The binder covered a patch of helices and neighbouring loops on a bacterial sugar-phosphate isomerase of the RpiB/LacA/LacB family. It was an antibody Fv whose light chain lay mainly against the helices, while its heavy chain met the loops. All structures and binding outcomes here came from computational prediction, and none was measured.

Target sequence (possibly one domain of the protein): MKKDISFSIGSDAVSASVIKAKEFLDKSNYKYISHGSISGGKSNWVEIAKNVAQDVQNGVSDYGIIFCATGTGVSIVANKFKGIRAALCNNKEIAIAARKWNDANILTMGMMSVKEEDVEEIILSWINTGVDTSELKNIQSIGEIES

Starting Fv: VH: EVQLQQSGPELVQPGASVKISCKTSGYTFTERWIHWVKQSHGKSLEWIGGINPKKGSASYKQSFKDKATLTVDKSSSTAYMELNSLTSEDSAVYYCATEDYDYWGQGTLVTVSA VL: DILLTQSPAILSVSPGERVSFSCRASQSILSMLHWFQQRINGSPRLLIEYGDLRASGIPSRFSGSGSGTDFTLTINSVESEDIADYYCQQVYREPYTFGSGTKLEIK

Co-folded model of the target and the binder:
Amino acid sequence: MKKDISFSIGSDAVSASVIKAKEFLDKSNYKYISHGSISGGKSNWVEIAKNVAQDVQNGVSDYGIIFCATGTGVSIVANKFKGIRAALCNNKEIAIAARKWNDANILTMGMMSVKEEDVEEIILSWINTGVDTSELKNIQSIGEIES
Amino acid sequence: EVQLQQSGPELVQPGASVKISCKTSGYTFTERWIHWVKQSHGKSLEWIGGINPKKGSASYKQSFKDKATLTVDKSSSTAYMELNSLTSEDSAVYYCATEDYDYWGQGTLVTVSA
Amino acid sequence: DILLTQSPAILSVSPGERVSFSCRASQSILSMLHWFQQRINGSPRLLIEYGDLRASGIPSRFSGSGSGTDFTLTINSVESEDIADYYCQQVYREPYTFGSGTKLEIK
């Protein structure tokens, strides 16, 4: 899992926490595609979330990571895409739960809420955590709503 | 309920190979990595490697790169580990475990006797 | 490779006593540490994940603490069924190394 997964990462601004996320992916040699301010371009948070969601939905990337000010807007947008389960996780405990109980495939974070020193721990715990088998029926039901 | 059922004990001669199976049930096989762990008698646990069942790609501890080969069969929800060129140092119990280490197989005893 | 040093090698306590197990990492691993119980002839059983999160179905007498390099597993009131070997494992970076273990004996 660790080295063979790929990411789509986006942000509508550059902050210390966004920089930490990019640095973590670089030093760990993860493949990733960048959107918005991370790639040096300008796009609004709606377009950034759409691009990340499409990369994950279409299998171009295994997972997504999106920052915005609160993380709430990008979560709303990403969740409009079928098969996408975006979860706003501003700490380790919530990131683990989002993987275990919700099979989250996009991690969203608020730049206002996430401290730069917590970013690596949030992402690592999220990647390392698998889906809890007790929740598989509930997770499947999300897909049924989308049909 | 999640179960990991490993193949039975192996008694083999030096230089032979063995292939240990780990049949999973109770969850979607492709959604969780499978780890393999060695435990020599009276010693601690040693991570051998892990495999992504969705992609079939594996990672190995360096000392096991030429010793172990991890594979999967999606159609039977089974992970495999093949150990080659066996020596007495390979005598151990071998475990498979799910991605979070929350479910473990019962272990497979491999005994290499001269 | 990240070395995990467990101490002591053996803990011998009476039922009802509080006991603590130590695990030290050779470098910071954030909170990326798991604790396992292994009873005689049994498979490892996950007790604590990510330093301090109790795994599903684990009794509340088990707790974990620590981050960085120093980690502790605590059993608040030891029961006879807790006779086992206890291992720590780091999940920070491959290869995912284990400590050498601590044996818990009940007097």
């Amino acid at each position: 899992m660790k080295k063979d997964i790929s990411f789509s990462i986006g942000s509508d601004a550059v902050s210390a926490s966004v920089i930490k996320a990019k640095e973590f992916l670089d030093k760990s040699n993860y493949k990733y595609i960048s959107h918005g301010s991370i790639s040096g371009g300008k796009s609004n948070w709606v377009e950034i979330a759409k691009n990340v969601a499409q990369d994950v939905q279409n299998g171009v990337s295994d997972y997504g990571i999106i920052f915005c000010a609160t993380g709430t807007g990008v979560s709303i947008v990403a969740n409009k895409f079928k098969g996408i389960r975006a979860a706003l996780c501003n700490n380790k405990e919530i990131a683990i739960a989002a993987r275990k109980w919700n099979d989250a495939n996009i991690l969203t974070m608020g730049m206002m809420s996430v401290k730069e020193e917590d970013v690596e721990e949030i992402i690592l715990s999220w990647i390392n955590t698998g889906v809890d088998t007790s929740e598989l029926k509930n997770i499947q039901s999300i897909g049924e709503i989308e049909s | 309920e999640v179960q990991l059922q490993q193949s039975g004990p192996e008694l083999v001669q030096p230089g032979a190979s063995v292939k240990i199976s780990c049949k999973t049930s109770g969850y979607t096989f492709t959604e969780r990595w499978i780890h393999w762990v060695k435990q020599s008698h009276g010693k601690s646990l040693e991570w051998i490697g892990g495999i992504n069942p969705k992609k079939g790609s594996a990672s190995y501890k360096q000392s096991f790169k030429d010793k172990a080969t991890l594979t999967v069969d999606k159609s039977s929800s089974t992970a495999y580990m093949e150990l080659n060129s066996l020596t007495s140092e390979d005598s151990a119990v071998y475990y498979c475990a799910t991605e979070d280490y929350d479910y473990w197989g019962q272990g497979t005893l491999v005994t290499v006797s001269a | 490779d990240i070395l995990l040093t467990q101490s002591p090698a053996i803990l011998s306590v009476s039922p009802g006593e509080r006991v603590s197990f130590s695990c030290r990492a050779s470098q910071s691993i954030l909170s990326m540490l798991h604790w396992f119980q292994q009873r005689i002839n049994g498979s490892p059983r996950l007790l604590i994940e990510y330093g301090d999160l109790r795994a599903s179905g684990i009794p509340s007498r088990f707790s974990g603490s620590g981050s960085g390099t120093d980690f502790t597993l605590t059993i608040n009131s030891v029961e006879s069924e807790d006779i086992a070997d206890y291992y720590c494992q780091q999940v920070y970076r491959e290869p995912y190394t284990f400590g050498s273990g601590t044996k818990l004996e009940i007097k």

Binder residues carry the prefix H: or L:, and unprefixed residues belong to the target. Numbering runs sequentially along each chain, without an antibody numbering scheme. Each trial was built on and compared with the reference, the best design up to that point.

## Trial 1

H:D100Q/L:D52S left the Fv a weaker binder in the prediction. In CDR-H3, H:Gln100 kept the aspartate's packing on Thr129 and its hydrogen bond to the Gly130 backbone. In CDR-L2, L:Asp52 had formed a salt bridge with Lys92, despite lying near Glu93, whereas serine made no lasting contact. L:Tyr50 also lost its backbone hydrogen bond to Lys92, though it gained a bond to the Asn128 backbone. I suspect the weakened hold on Lys92, but the mutations were not tested separately.

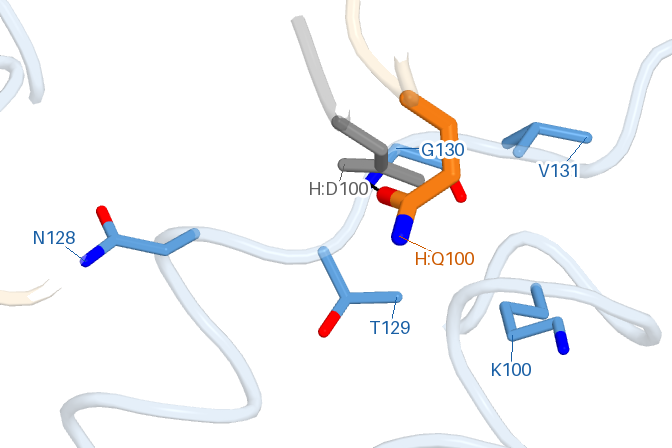
H:D100Q beside Thr129 and Gly130, with the old side chain in gray, the new one in orange and target residues in blue. In every panel, a dashed line is a polar contact in that particular model; the text follows the consensus of the predictions, so the two can differ.

## Trial 2

L:S31A/L:Y96G rendered the binder neither more nor less potent in predicted binding, so the reference stayed. The hydroxyl of L:Ser31 in CDR-L1 had hydrogen-bonded to Lys92 and Glu121. Alanine lost those bonds but rested against Lys92 and kept the backbone bond to Glu121, suggesting that a small side chain could suffice. L:Tyr96 had only grazed Lys2, so glycine removed little from the interface.

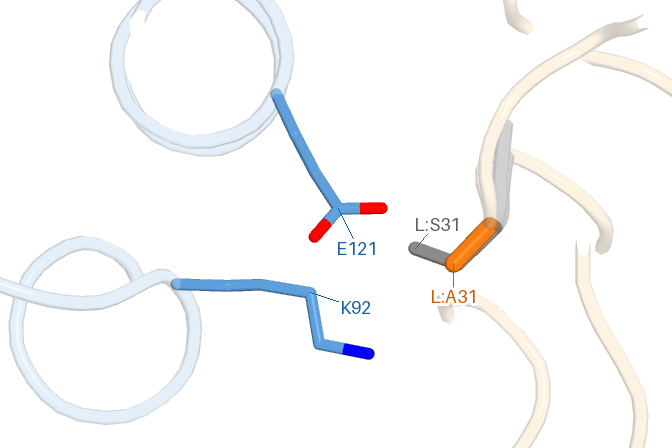
L:S31A with Lys92 and Glu121.

## Trial 3

The change was L:S31Q/L:E49L, and the predicted hold on the target was far looser. The variant could not be placed reliably, so its contacts were unknown. Leucine could not replace the salt bridge from framework residue L:Glu49 to Lys100, and glutamine may have been too long for the serine's spot by Lys92 and Glu121. Either could explain the loss.

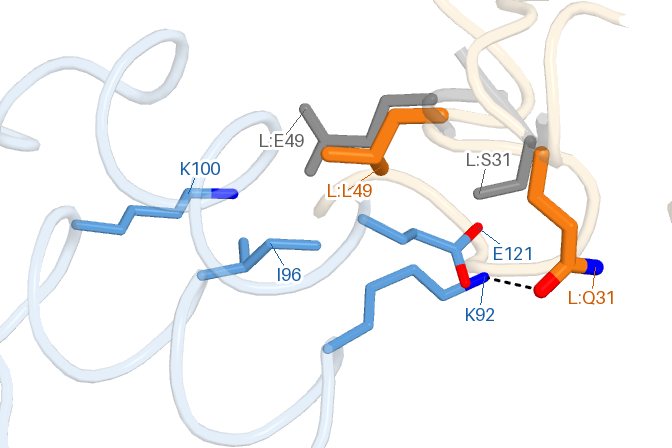
L:S31Q/L:E49L with Lys92, Ile96, Lys100 and Glu121.

## Trial 4

With H:W33R/L:R93G applied, predicted binding was enhanced, and this became the reference. H:Trp33 in CDR-H1 had simply packed against Asp4. Arginine formed a salt bridge with that carboxylate and also lay against Lys2. Position L:93 in CDR-L3 made no persistent contact before or after. The new charge pair was the likelier cause, although an indirect effect of the glycine remained possible.

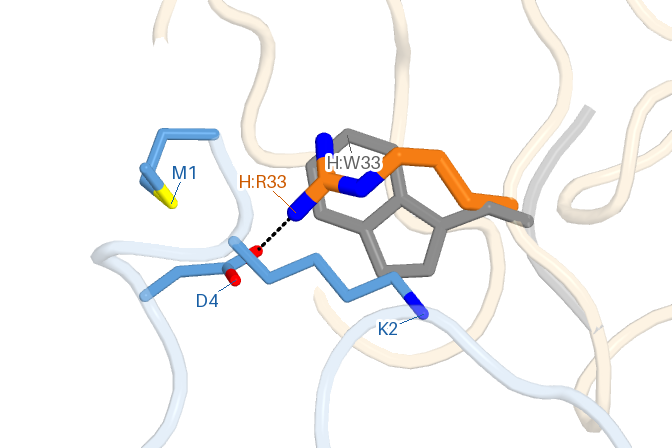
H:W33R with Met1, Lys2 and Asp4.

## Trial 5

My read on L:S31D/L:D52N was a large loss in predicted affinity. No dependable binding pose emerged. Aspartate at L:31 would have put a negative charge by Glu121, where serine had hydrogen-bonded, while asparagine at L:52 removed the charge that paired with Lys92. Both plausibly upset the same small polar network.

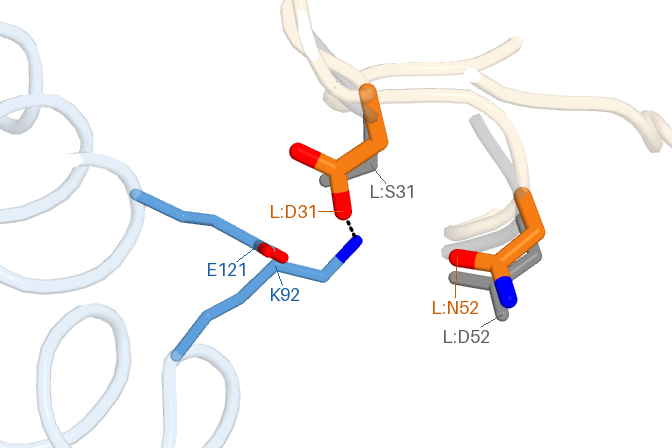
L:S31D/L:D52N with Lys92 and Glu121.

## Trial 6

In the modelling, H:N52D/L:Y92F appeared to compromise binding severely. The pose was too uncertain to read contacts from. H:Asn52 in CDR-H2 had hydrogen-bonded to Asp4, which an aspartate would tend to repel. L:Tyr92 in CDR-L3 had packed on Leu124 and hydrogen-bonded to Glu120, and phenylalanine kept the ring but lacked the hydroxyl. The pairing left open which mattered more.

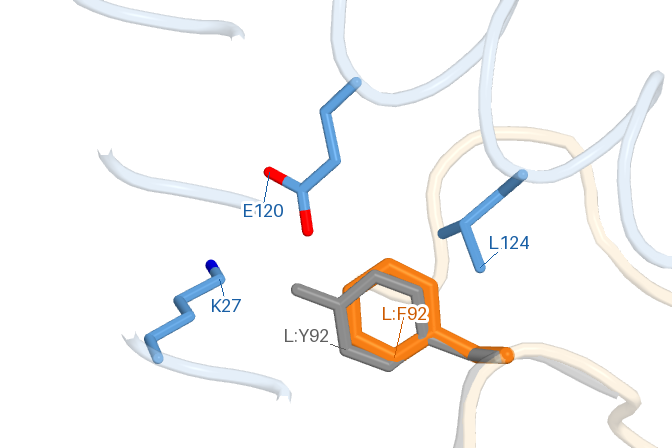
L:Y92F with Lys27, Glu120 and Leu124, the variant superposed on the earlier design's pose.

## Trial 7

H:R32Q/L:V91I left the Fv a stronger predicted binder, and both mutations were carried forward. H:Arg32 in CDR-H1 had only brushed Val131, whereas the glutamine amide hydrogen-bonded to its backbone. In CDR-L3, L:Ile91 kept valine's backbone bond to Asn128 and, being slightly larger, also packed against it. H:Glu99 gained contact with Gly130 too. Either mutation, or both, may have improved the fit along this stretch.

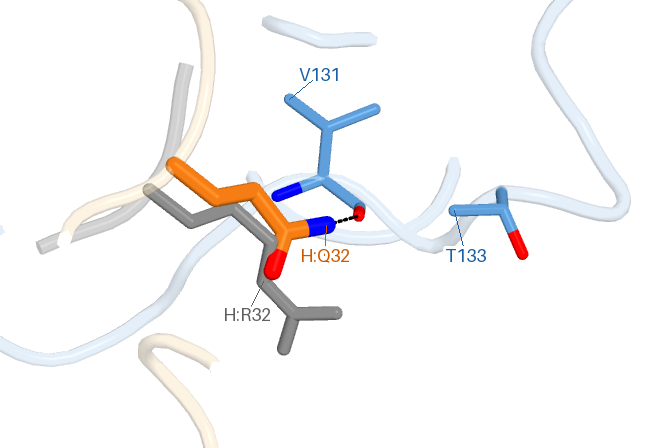
H:R32Q with Val131 and Thr133.

## Trial 8

H:T28Y/H:Y103S rendered the binder about as potent as the reference in predicted binding, and was not kept. H:Thr28 in CDR-H1 had hardly reached Leu136, while tyrosine packed on Leu136 and Gln140 and hydrogen-bonded to the latter. H:Ser103 lost the old tyrosine's glancing contact with Thr133. The contacts alone did not explain why the added packing brought no net gain.

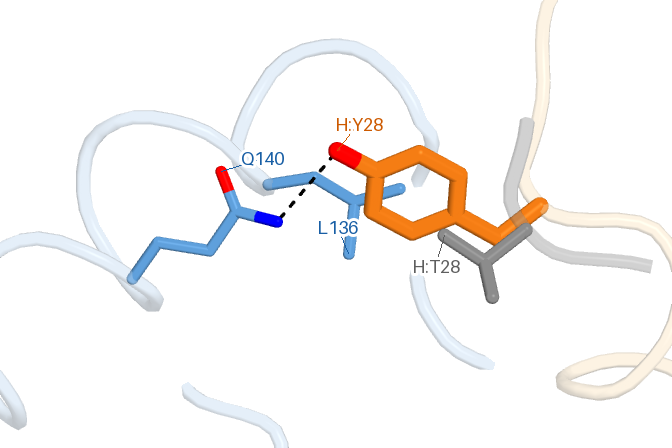
H:T28Y with Leu136 and Gln140.

## Trial 9

The change here was L:S31N/L:Y50L, and the modelled hold became much looser. The Fv found no trustworthy placement. L:Tyr50 in CDR-L2 had lain across Ile96, Ser125 and Asn128, with hydrogen bonds to Thr129, Lys92 and the Ser125 backbone. Leucine offered neither a broad ring nor a hydroxyl. Asparagine may also have crowded the L:Ser31 site, so the tyrosine's importance was only an inference.

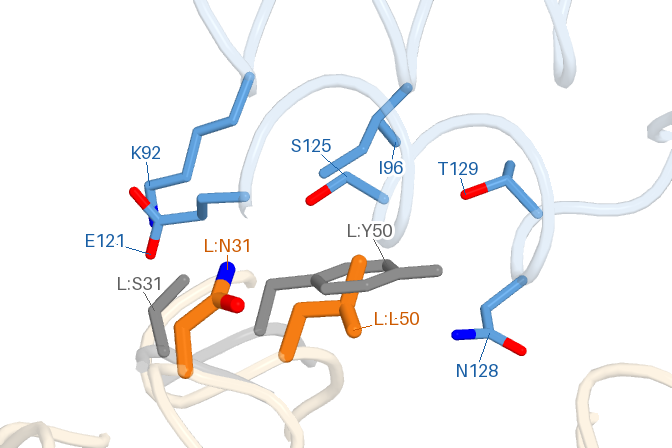
L:S31N/L:Y50L with Lys92, Ile96, Glu121, Ser125, Asn128 and Thr129.

## Trial 10

With H:Q32Y/L:S31F applied, binding was predicted to be greatly reduced. No credible pose showed where the rings went. Tyrosine replaced the amide that had bonded to the Val131 backbone, and phenylalanine put a bulky nonpolar group where serine had met charged Lys92 and Glu121. Crowding at L:31 would fit the earlier results, though the loss of H:Gln32 may have contributed.

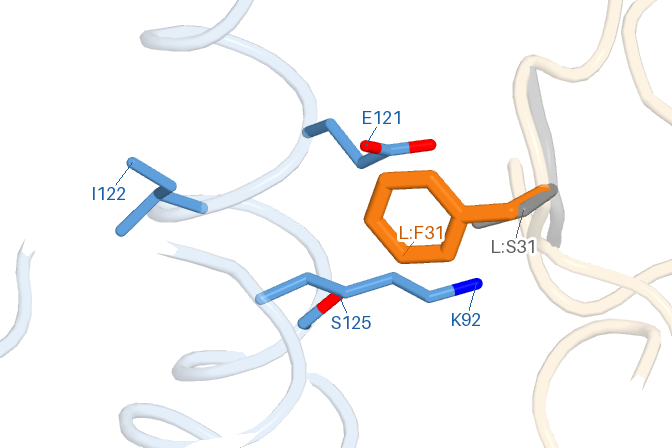
L:S31F with Lys92, Glu121, Ile122 and Ser125, the variant overlaid on the earlier design's pose.

## Trial 11

My read on H:E31K/H:G50S was a gain in computed affinity, and the pair entered the reference. H:Glu31 in CDR-H1 had sat near the like-charged Asp103. Lysine turned that into a salt bridge and packed on Val131, although it now lay near Arg85. Position H:50 in CDR-H2 had no stable target contact as glycine or serine. H:Arg33 and H:Glu99 lost their contacts with Lys2, including the glutamate's salt bridge. The charge reversal was the most plausible source of the gain, but was not isolated.

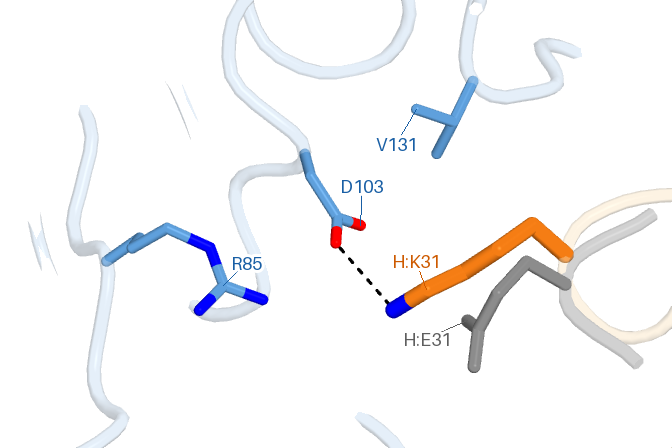
H:E31K with Arg85, Asp103 and Val131.

## Trial 12

H:K31Y/L:S31Y appeared to compromise predicted binding heavily. Again the pose was unresolved. Tyrosine at H:31 could not supply lysine's salt bridge to Asp103. At L:31 it restored a hydroxyl, but on a ring probably too large for the space by Lys92 and Glu121. Every replacement there larger than alanine had accompanied a large loss, though always alongside another mutation.

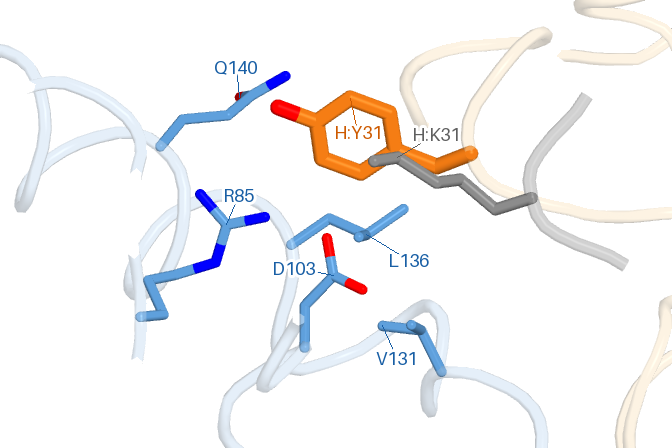
H:K31Y with Arg85, Asp103, Val131, Leu136 and Gln140.

## Trial 13

H:N52R/H:D100N left the Fv an equally good binder by prediction, and the reference was unchanged. H:Arg52 replaced asparagine's hydrogen bond to Asp4 with a salt bridge and packed on Ile5. However, H:Arg33 lost its own bridge to Asp4, so one arginine seemingly just took over from the other. H:Asn100 kept the bond to the Gly130 backbone and shifted its packing from Thr129 to Gly130, suggesting that this contact did not need a charge.

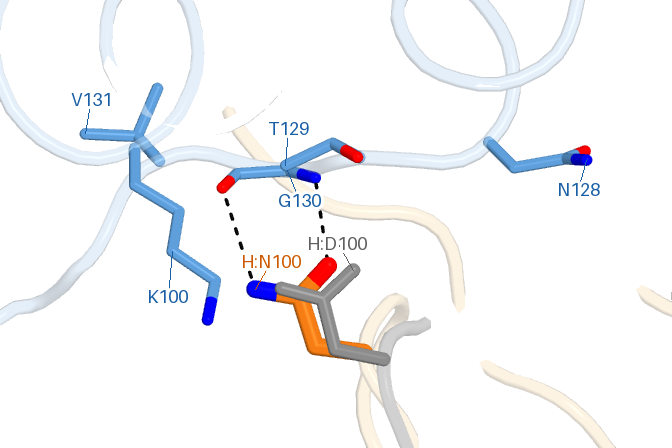
H:D100N with Asn128, Thr129, Gly130 and Val131.

## Trial 14

L:L30D/L:Y92V rendered the binder far less potent in predicted binding, and was dropped. L:Leu30 in CDR-L1 had packed along Glu120 and Glu121. Aspartate only skimmed Glu121 and Leu124, and brought a negative charge to an acidic patch. L:Val92 still touched Leu124 but lost the hydrogen bond to Glu120, as the phenylalanine of trial 6 presumably had. H:Arg33 and H:Glu99 regained contact with Lys2, which evidently did not compensate.

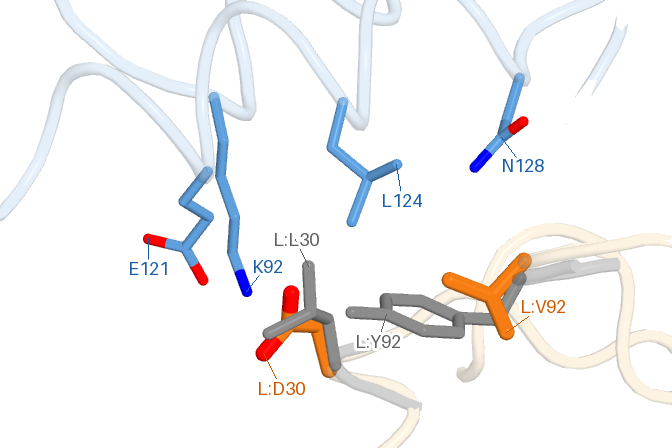
L:L30D/L:Y92V with Lys92, Glu121, Leu124 and Asn128, the old binder superposed on the new pose.

## What this target wants

The best design was the reference from trial 11, carrying H:E31K/H:R32Q/H:W33R/H:G50S/L:V91I/L:R93G. It was predicted to bind far better than the start, with a confidently modelled interface.

Final Fv: VH: EVQLQQSGPELVQPGASVKISCKTSGYTFTKQRIHWVKQSHGKSLEWIGSINPKKGSASYKQSFKDKATLTVDKSSSTAYMELNSLTSEDSAVYYCATEDYDYWGQGTLVTVSA VL: DILLTQSPAILSVSPGERVSFSCRASQSILSMLHWFQQRINGSPRLLIEYGDLRASGIPSRFSGSGSGTDFTLTINSVESEDIADYYCQQIYGEPYTFGSGTKLEIK

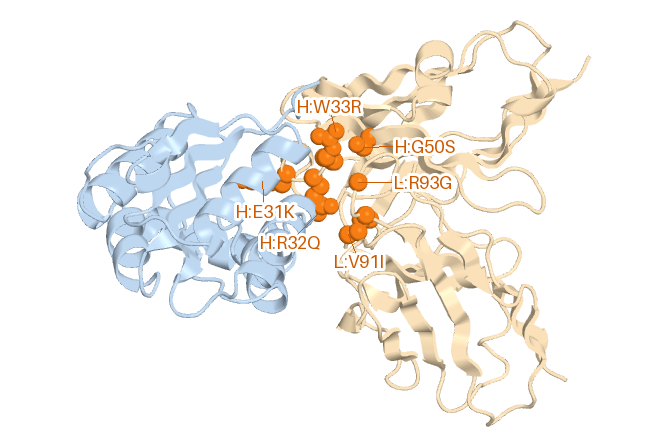
The whole final complex, with the target in pale blue, the binder in pale orange and side chains that differ from the start as orange spheres.

Because mutations came in pairs, the preferences at individual positions were inferred. On the heavy chain, the predictions favored positive side chains facing the target's aspartates: H:Lys31 at Asp103, H:Arg33 at Asp4 and the untested H:Lys55 at Asp62. H:Asn52 and H:Ser57 added hydrogen bonds to Asp4. Polar side chains suited the loop backbone, with H:Gln32 at Val131 and aspartate or asparagine at H:100 by Gly130.

On the light chain, the predictions favored acidic L:Glu49 and L:Asp52 opposite Lys100 and Lys92, and serine or alanine at L:31. They also favored aliphatic packing from L:Leu30 and L:Ile91, and tyrosines at L:50 and L:92, where ring and hydroxyl could both engage the target.

They argued against enlarging L:31, placing acids by Asp4, Glu120 or Glu121, and removing the light chain's salt bridges or the tyrosines at L:50 and L:92. A second arginine at Asp4 and extra packing out at Leu136 and Gln140 brought no predicted net benefit.